# A nanobody against a KTSC domain-containing protein

A phenylalanine on one strand of the target, a KTSC domain-containing protein from Pseudomonadota, formed a meeting point for the first and third binding loops (CDR1 and CDR3) of a designed nanobody. All structures and binding outcomes described here were computed, and none was measured.

Target sequence: MTVNIAMEAVNSSQIHSIGHDAATNTLAIRFKQRGEPAALYHYQNVTADDFAAFKGAESIGSHFGRCFKADTERFPFQRINEEKTEE

Starting nanobody: QVQLVESGGGLVQAGGSLRLSCAASGFTDPILSMHWYRQAPGKEREWVAAILVDVGYTHYADSVKGRFTISRDNAKNTVYLQMNSLKPEDTAVYYCNVVTEKGPYKNEHYWGQGTQVTVSA

Computed backbone of the complex, before any changes:
Amino acid sequence: MTVNIAMEAVNSSQIHSIGHDAATNTLAIRFKQRGEPAALYHYQNVTADDFAAFKGAESIGSHFGRCFKADTERFPFQRINEEKTEE
Amino acid sequence: QVQLVESGGGLVQAGGSLRLSCAASGFTDPILSMHWYRQAPGKEREWVAAILVDVGYTHYADSVKGRFTISRDNAKNTVYLQMNSLKPEDTAVYYCNVVTEKGPYKNEHYWGQGTQVTVSA
Repeated sequence: MTVNIAMEAVNSSQIHSIGHDAATNTLAIRFKQRGEPAALYHYQNVTADDFAAFKGAESIGSHFGRCFKADTERFPFQRINEEKTEE
Repeated sequence: QVQLVESGGGLVQAGGSLRLSCAASGFTDPILSMHWYRQAPGKEREWVAAILVDVGYTHYADSVKGRFTISRDNAKNTVYLQMNSLKPEDTAVYYCNVVTEKGPYKNEHYWGQGTQVTVSA
């Protein structure tokens, strides 16, 4: 089940934008590649409180790594396929 | 068959460098990320570094930031950990961990058997 999540740009060398859907507890992260927006990932089990802490962190990338990527058993994730997004 | 083979461990003096390798083979599911963990005697296993394979996102534990670098050779499906400025407290068995996408929000974790790194004073 894939939900469309509104994204906010962030100031990070590796992360372009983030978003959250409280109804599904889904964190969305668009990563950068070579300075440009790249793949979109969704992480499950991320509450609104978790997202607020993430948004408020001094370093978005460091917080993401410590909390979400390092603990993928708690926060299952997937790459979102965007190949047919526009016509 | 899925295989993860770590190599590159050894004995080194403080201040020295080692490069660990983890060669992944036999995977039928997409690999999403690869990680290094370590476990010192009598301690719990500790996460060290991660790389998200398709975009190259990397992140490090604070204790190794600036000294260790994780990288990947896409052609060989191999991840590396370059360890510089090694300290005695880096002494541990280092484990490779691979995370795959088995389905929507379903991830499977695979672990290697570990490679010993010993840093002498």

That phenylalanine was target F77, surrounded by binder L32, V99, Y105 and N107. CDR2 covered target F31, Y41 and F64, while the nanobody framework met the helical target residues R66 and A70. Numbering is sequential along each chain and follows no antibody scheme. Every change was made in the binder, and each mutant was compared with the incumbent, the best design up to that point.

## Y to Q at position 57 and N to F at position 107

The predicted effect was strongly negative. In CDR2, Y57 had rested against target Q14, F31, F64 and K69, and in CDR3, N107 had hydrogen-bonded to the backbone of target F77. The mutant could not be placed reliably. Losing either the broad ring or the bonding amide could have been responsible.

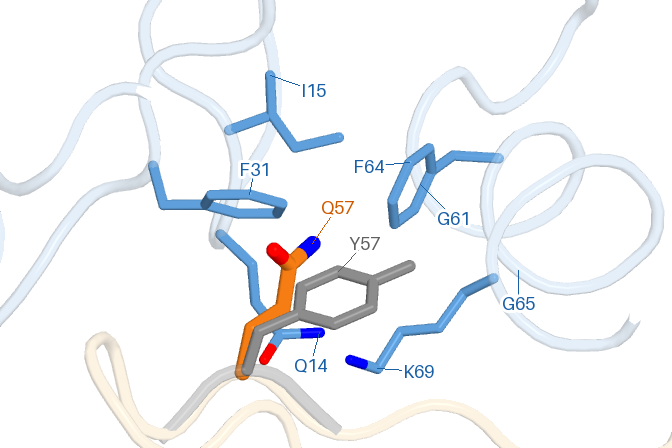
Y to Q at position 57 is overlaid on the earlier pose near target Q14, F31 and F64, with the old side chain gray, the new one orange and target residues blue. Throughout, dashed lines are the polar contacts of just the one model drawn; only those that persist from model to model count as bonds in the text.

## L to E at position 52 and V to I at position 99

This mutant was far less likely to bind, by the model, and had no dependable pose. L52 in CDR2 had touched target F31, Y41 and K69, and V99 in CDR3 had touched target F77. Burying a carboxylate among aromatic rings seemed a likelier cause than adding a methyl group, although the changes were not separated.

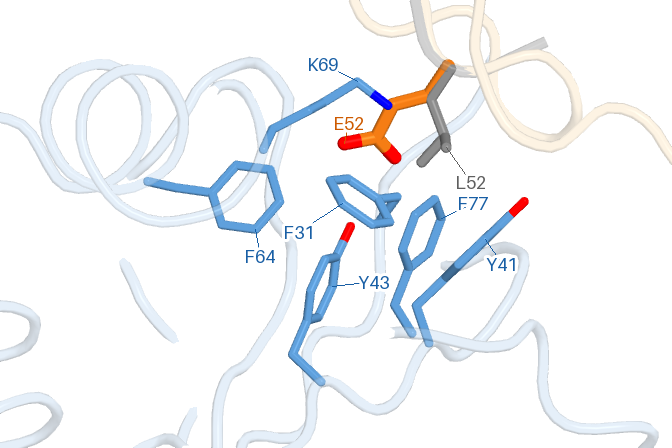
L to E at position 52 is overlaid on the earlier pose beside target F31, Y41 and K69.

## S to T at position 33 and Y to T at position 105

The pair was computed to be unfavorable. Y105 in CDR3 had spanned target H42, Q44, F77 and Q78, whereas the short threonine reached only Q44. T33 in CDR1 settled against target F77, which serine had merely grazed, but binder Y37 and W47 lost hold of target A70. The loss of aromatic surface plausibly outweighed the gain.

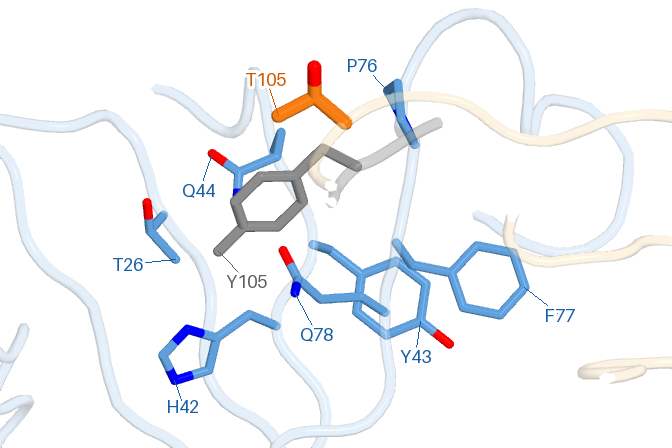
Y to T at position 105 is shown with target H42, Q44, F77 and Q78.

## H to Y at position 35, L to T at position 52 and N to Y at position 107

A much weaker binder was expected. H35 in CDR1 had leaned on target K69, and both it and binder N107 gave way to larger rings, while threonine offered less hydrophobic surface toward target F31 and Y41. Crowding and underfilling were both possible, but no trustworthy structure emerged to distinguish them.

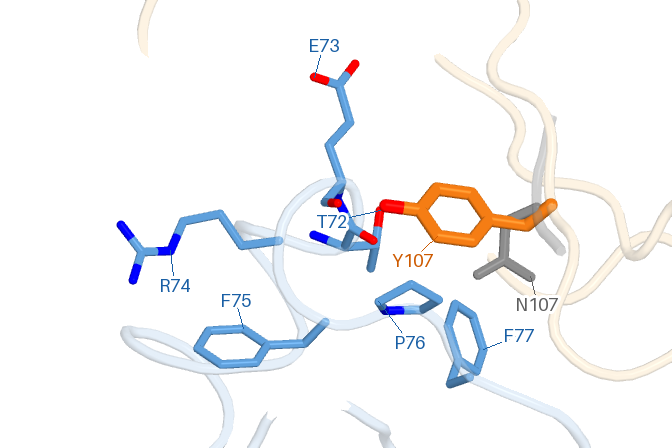
N to Y at position 107 is superimposed on the earlier pose near target T72, P76 and F77.

## S to A at position 33, V to G at position 55 and Y to Q at position 57

These changes were computed to be highly unfavorable, leaving the binding geometry uncertain. V55 in CDR2 had covered target F31 and A39, and glycine had no side chain to offer. With binder Y57 also replaced, the loop probably lost much of its fit around target F31.

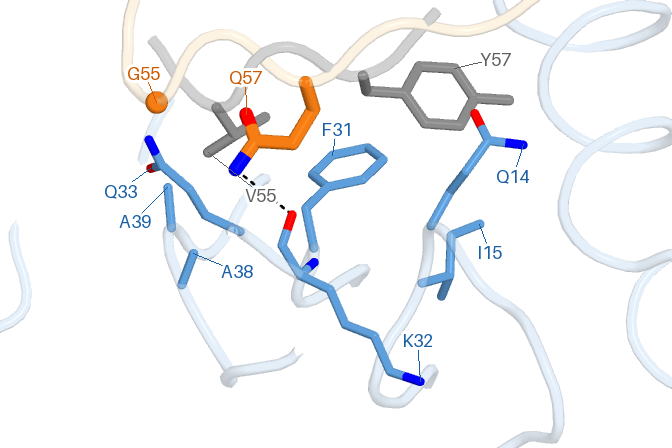
Y to Q at position 57 and V to G at position 55 appear with target Q14, F31 and A39.

## H to V at position 59 and E to Q at position 101

The predicted effect was positive, and this mutant became the incumbent. In CDR2, V59 kept histidine's contact with target G65 but gave up its hydrogen bond to the target S62 backbone. In CDR3, E101 had only brushed the surface, whereas Q101 lay against target Q78 and bonded to the backbone of target R79. An amide can donate a hydrogen bond where a carboxylate cannot, which may have helped.

Elsewhere, binder S33 gained a hydrogen bond to target K69, and binder Y57 one to the target G65 backbone, although packing around that lysine thinned. Neither change could be credited alone.

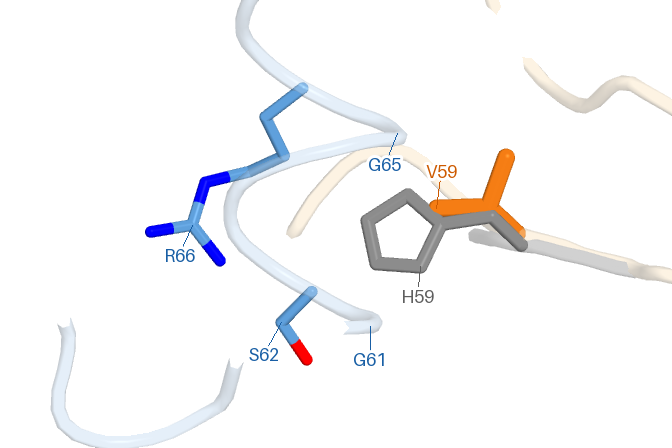
H to V at position 59 is shown beside target S62, G65 and R66.

## S to I at position 33, V to L at position 55 and H to L at position 109

By the model, binding became far less likely. I33 exchanged the hydrogen bond to target K69 for nonpolar contact, and L109 in CDR3 lost touch with target E73. The longer L55 reached target Q33, while neighboring binder D54 lost its backbone hydrogen bond to that residue. Extra hydrophobic packing apparently failed to repay the polar losses.

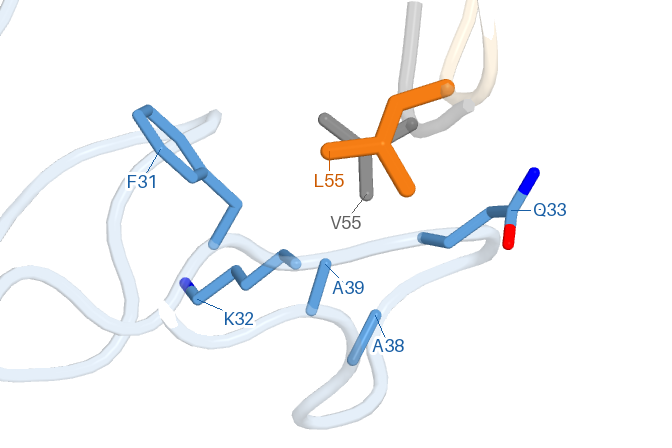
V to L at position 55 appears against target F31, Q33 and A39.

## Y to T at position 105, N to W at position 107 and H to N at position 109

This mutant was expected to be a far weaker binder. The original CDR3 residues had hydrogen-bonded to target H42 and the target F77 backbone, and covered target T72 and E73. No reliable complex was obtained, perhaps because so much of the loop's contact surface was reshaped at once.

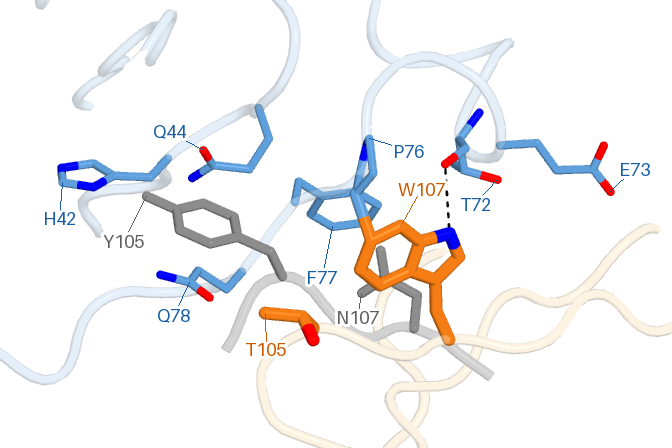
Y to T at position 105 and N to W at position 107 are drawn with target H42, T72 and F77.

## L to W at position 32, Y to I at position 57 and V to R at position 99

A large negative effect was predicted. Compact hydrophobic residues flanking target F77 became a bulky indole and a long cation. Isoleucine also could not reproduce the hydrogen bonds from binder Y57 to the backbones of target G61 and G65. Without a credible pose, the cause remained open.

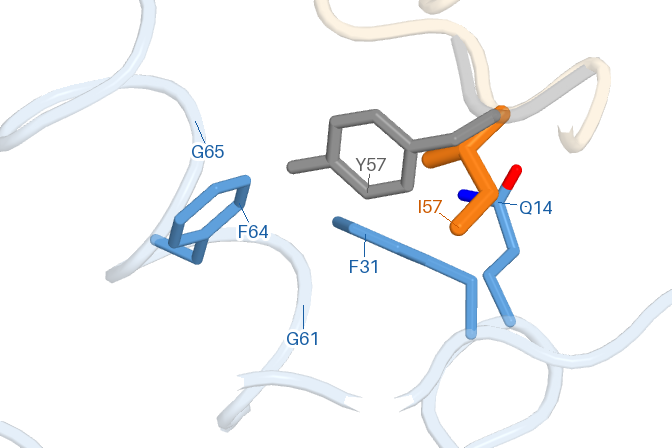
Y to I at position 57 is laid onto the earlier pose among target F31, G61, F64 and G65.

## H to L at position 35 and L to M at position 52

The pair was computed to be favorable and was carried forward. M52 retained target F31 and Y41 and extended to target F64 and K69, suggesting that a flexible, unbranched chain suited this aromatic patch. L35 made only glancing contact with target K69, where histidine had packed. Binder Y37 and N97 also engaged target T72, so the benefit may have been distributed.

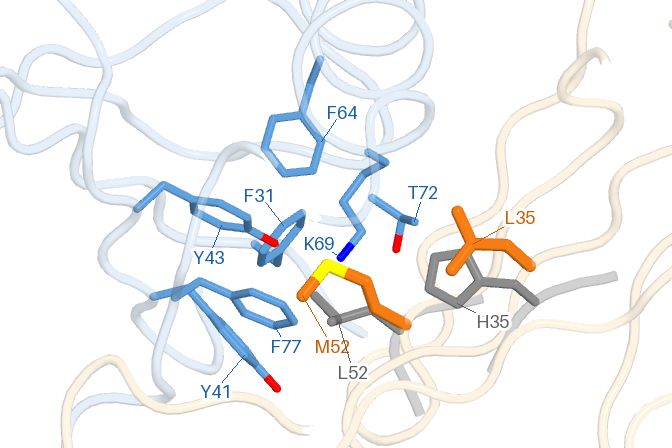
L to M at position 52 and H to L at position 35 appear with target F31, Y41, F64 and K69.

## A to Q at position 50, G to Q at position 56 and Y to R at position 57

The model made this CDR2 mutant much less likely to bind. The nanobody shifted, and R57 lay against target Q33, away from the tyrosine's seat on target Q14, F31 and F64. Binder Q56 found no lasting partner. Binder Q50 bonded to target K69, but binder S33 and M52 lost that lysine, so the new bond seemed a poor exchange.

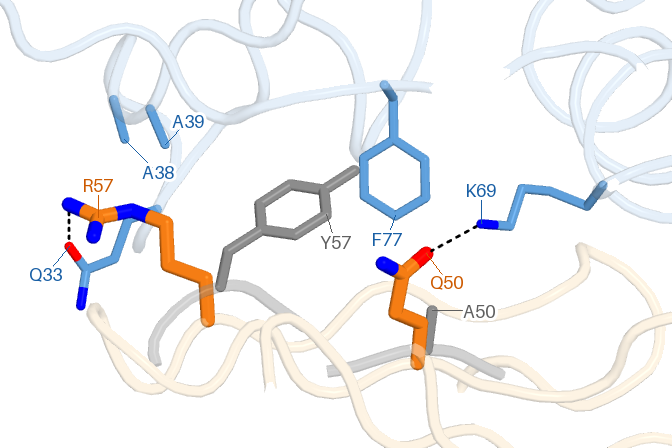
Y to R at position 57 and A to Q at position 50 appear near target Q33 and K69, with the old binder overlaid on the new pose.

## L to I at position 32, Y to F at position 57 and V to T at position 99

Expected to be a stronger binder, this mutant replaced the incumbent. F57 surrendered tyrosine's hydrogen bonds but packed against target Q14, I15, F31, G61 and F64, implying that the ring mattered more than the hydroxyl. I32 added contact with target Y41. T99, similar to valine in shape, stayed on target F77 and hydrogen-bonded to target T72.

Binder Y105 meanwhile lost its bond to target H42 and formed a backbone-to-backbone bond with target F77. The share owed to each change was unresolved.

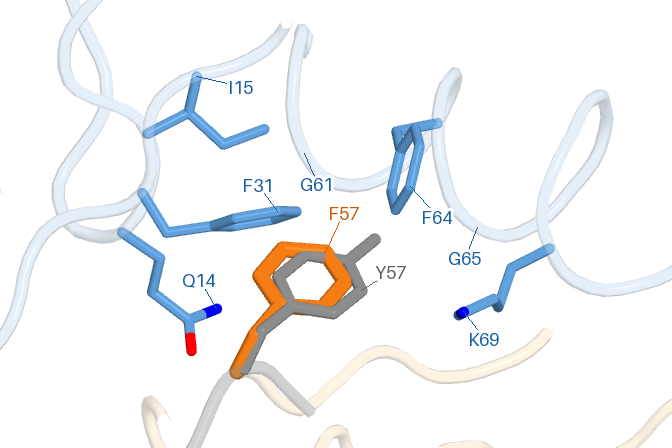
Y to F at position 57 is shown among target Q14, I15, F31, G61 and F64.

## G to N at position 56, F to S at position 57 and Y to F at position 105

The predicted effect was sharply negative. The pose moved, leaving binder N56 and S57 scarcely in contact with the target. F105 preserved tyrosine's packing but lacked its hydrogen bonds to target F77 and Q78. Removal of the ring at position 57 was a plausible cause of the displacement.

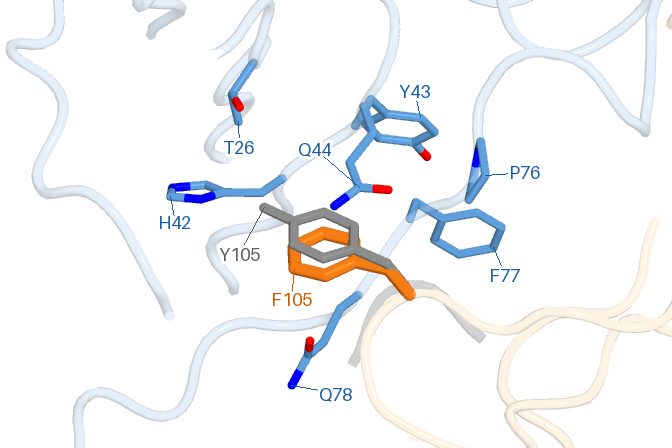
Y to F at position 105 is drawn beside target H42, F77 and Q78.

## T to R at position 99 and P to D at position 104

These CDR3 changes were computed to be unfavorable. R99 bonded to the backbone of target T72 but left target F77, and binder H109 lost its own bond to target T72. D104 made closer contact with target Q78 than proline had. Arginine was possibly too long for a site that accommodated threonine.

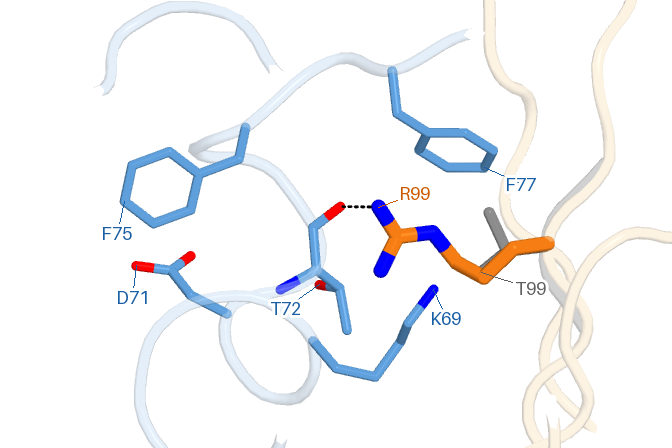
T to R at position 99 appears with target T72 and F77.

## L to H at position 35 and Y to F at position 105

A weaker binder was expected. The restored H35 contacted target K69 and T72, while F105 again kept the packing of tyrosine without its hydrogen bonds. The cost could have come from the missing hydroxyl, from burying a polar histidine, or from both.

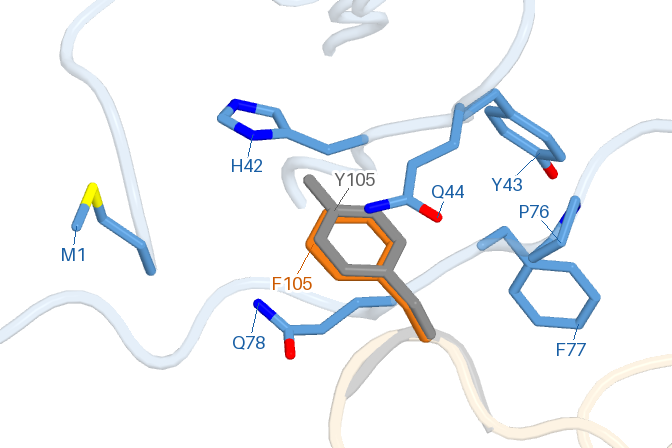
Y to F at position 105 is shown against target H42, Q44, P76, F77 and Q78.

## N to G at position 97, Q to L at position 101 and Y to G at position 105

This CDR3 mutant was far less likely to bind, by the model. Binder N97 had been marginal at the interface, but L101 lost the bond to the target R79 backbone, and G105 gave up the broad contact across the target's strands. Added flexibility from the glycines may have compounded these losses.

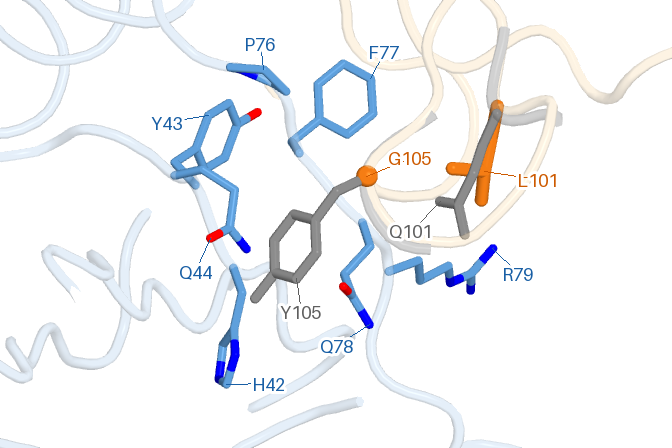
Y to G at position 105 and Q to L at position 101 appear with target H42, F77, Q78 and R79.

## G to L at position 103, P to I at position 104 and Y to A at position 105

The predicted effect was negative. Within CDR3, L103 made no persistent contact, I104 leaned on target Q78, and A105 bonded to the same residue through its backbone. These local contacts apparently could not replace the reach of the tyrosine ring.

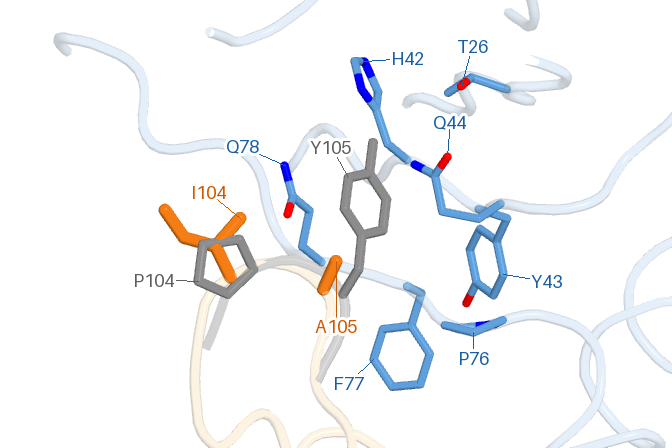
Y to A at position 105 and P to I at position 104 are drawn near target H42, F77 and Q78.

## I to Q at position 32 and P to H at position 104

The predicted effect was about neutral, and the incumbent was retained. Q32 kept contact with target Y41 and F77 and added a hydrogen bond to target K69. H104 bonded to target Q78, while binder Y105 lost its bonds to target F77 and Q78. Gains and losses may have cancelled.

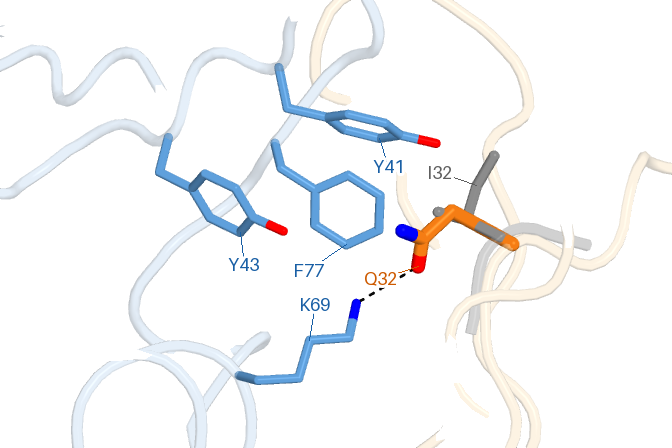
I to Q at position 32 is shown with target Y41, K69 and F77.

## The final design and the target's preferences

The best design was the mutant that introduced I32, F57 and T99, and it inherited L35, M52, V59 and Q101. It was expected to be a much stronger binder than the starting nanobody, and its interface was modelled with confidence.

Final nanobody: QVQLVESGGGLVQAGGSLRLSCAASGFTDPIISMLWYRQAPGKEREWVAAIMVDVGFTVYADSVKGRFTISRDNAKNTVYLQMNSLKPEDTAVYYCNVTTQKGPYKNEHYWGQGTQVTVSA

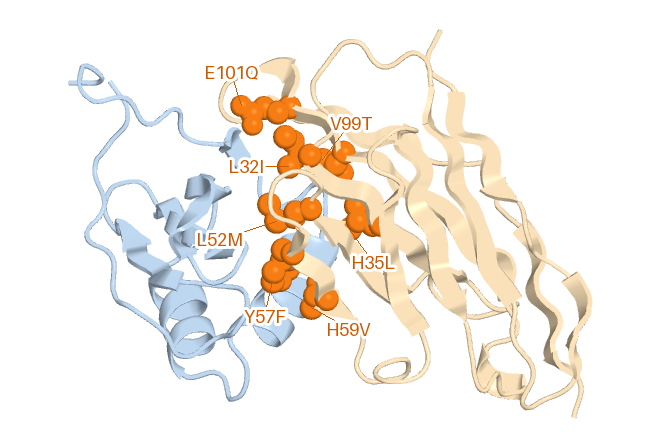
The final complex is shown with the target pale blue, the binder pale orange and side chains that differ from the start as orange spheres.

The predictions favored aromatic anchors in both CDR2 and CDR3: F57, or earlier tyrosine, against target F31 and F64, and Y105 across target H42, Q44 and P76 to Q78. Around them, they favored modest hydrophobic side chains at binder L35, M52, V55 and V59. Binder position 32 accommodated isoleucine or glutamine.

The favored polar contacts linked binder S33 to target K69, binder T99 and H109 to target T72, and the binder amides Q101 and N107 to the backbones of target R79 and F77, respectively. Binder D54 formed a salt bridge with target R79, and framework Y37 and W47 met target A70, but these positions were never varied.

The predictions disfavored mutants that removed the ring at position 57, replaced Y105, or introduced a polar residue at 52, arginine at 99 or an aromatic residue at 107. Because changes always came in groups, these preferences remained inferences from recurring patterns.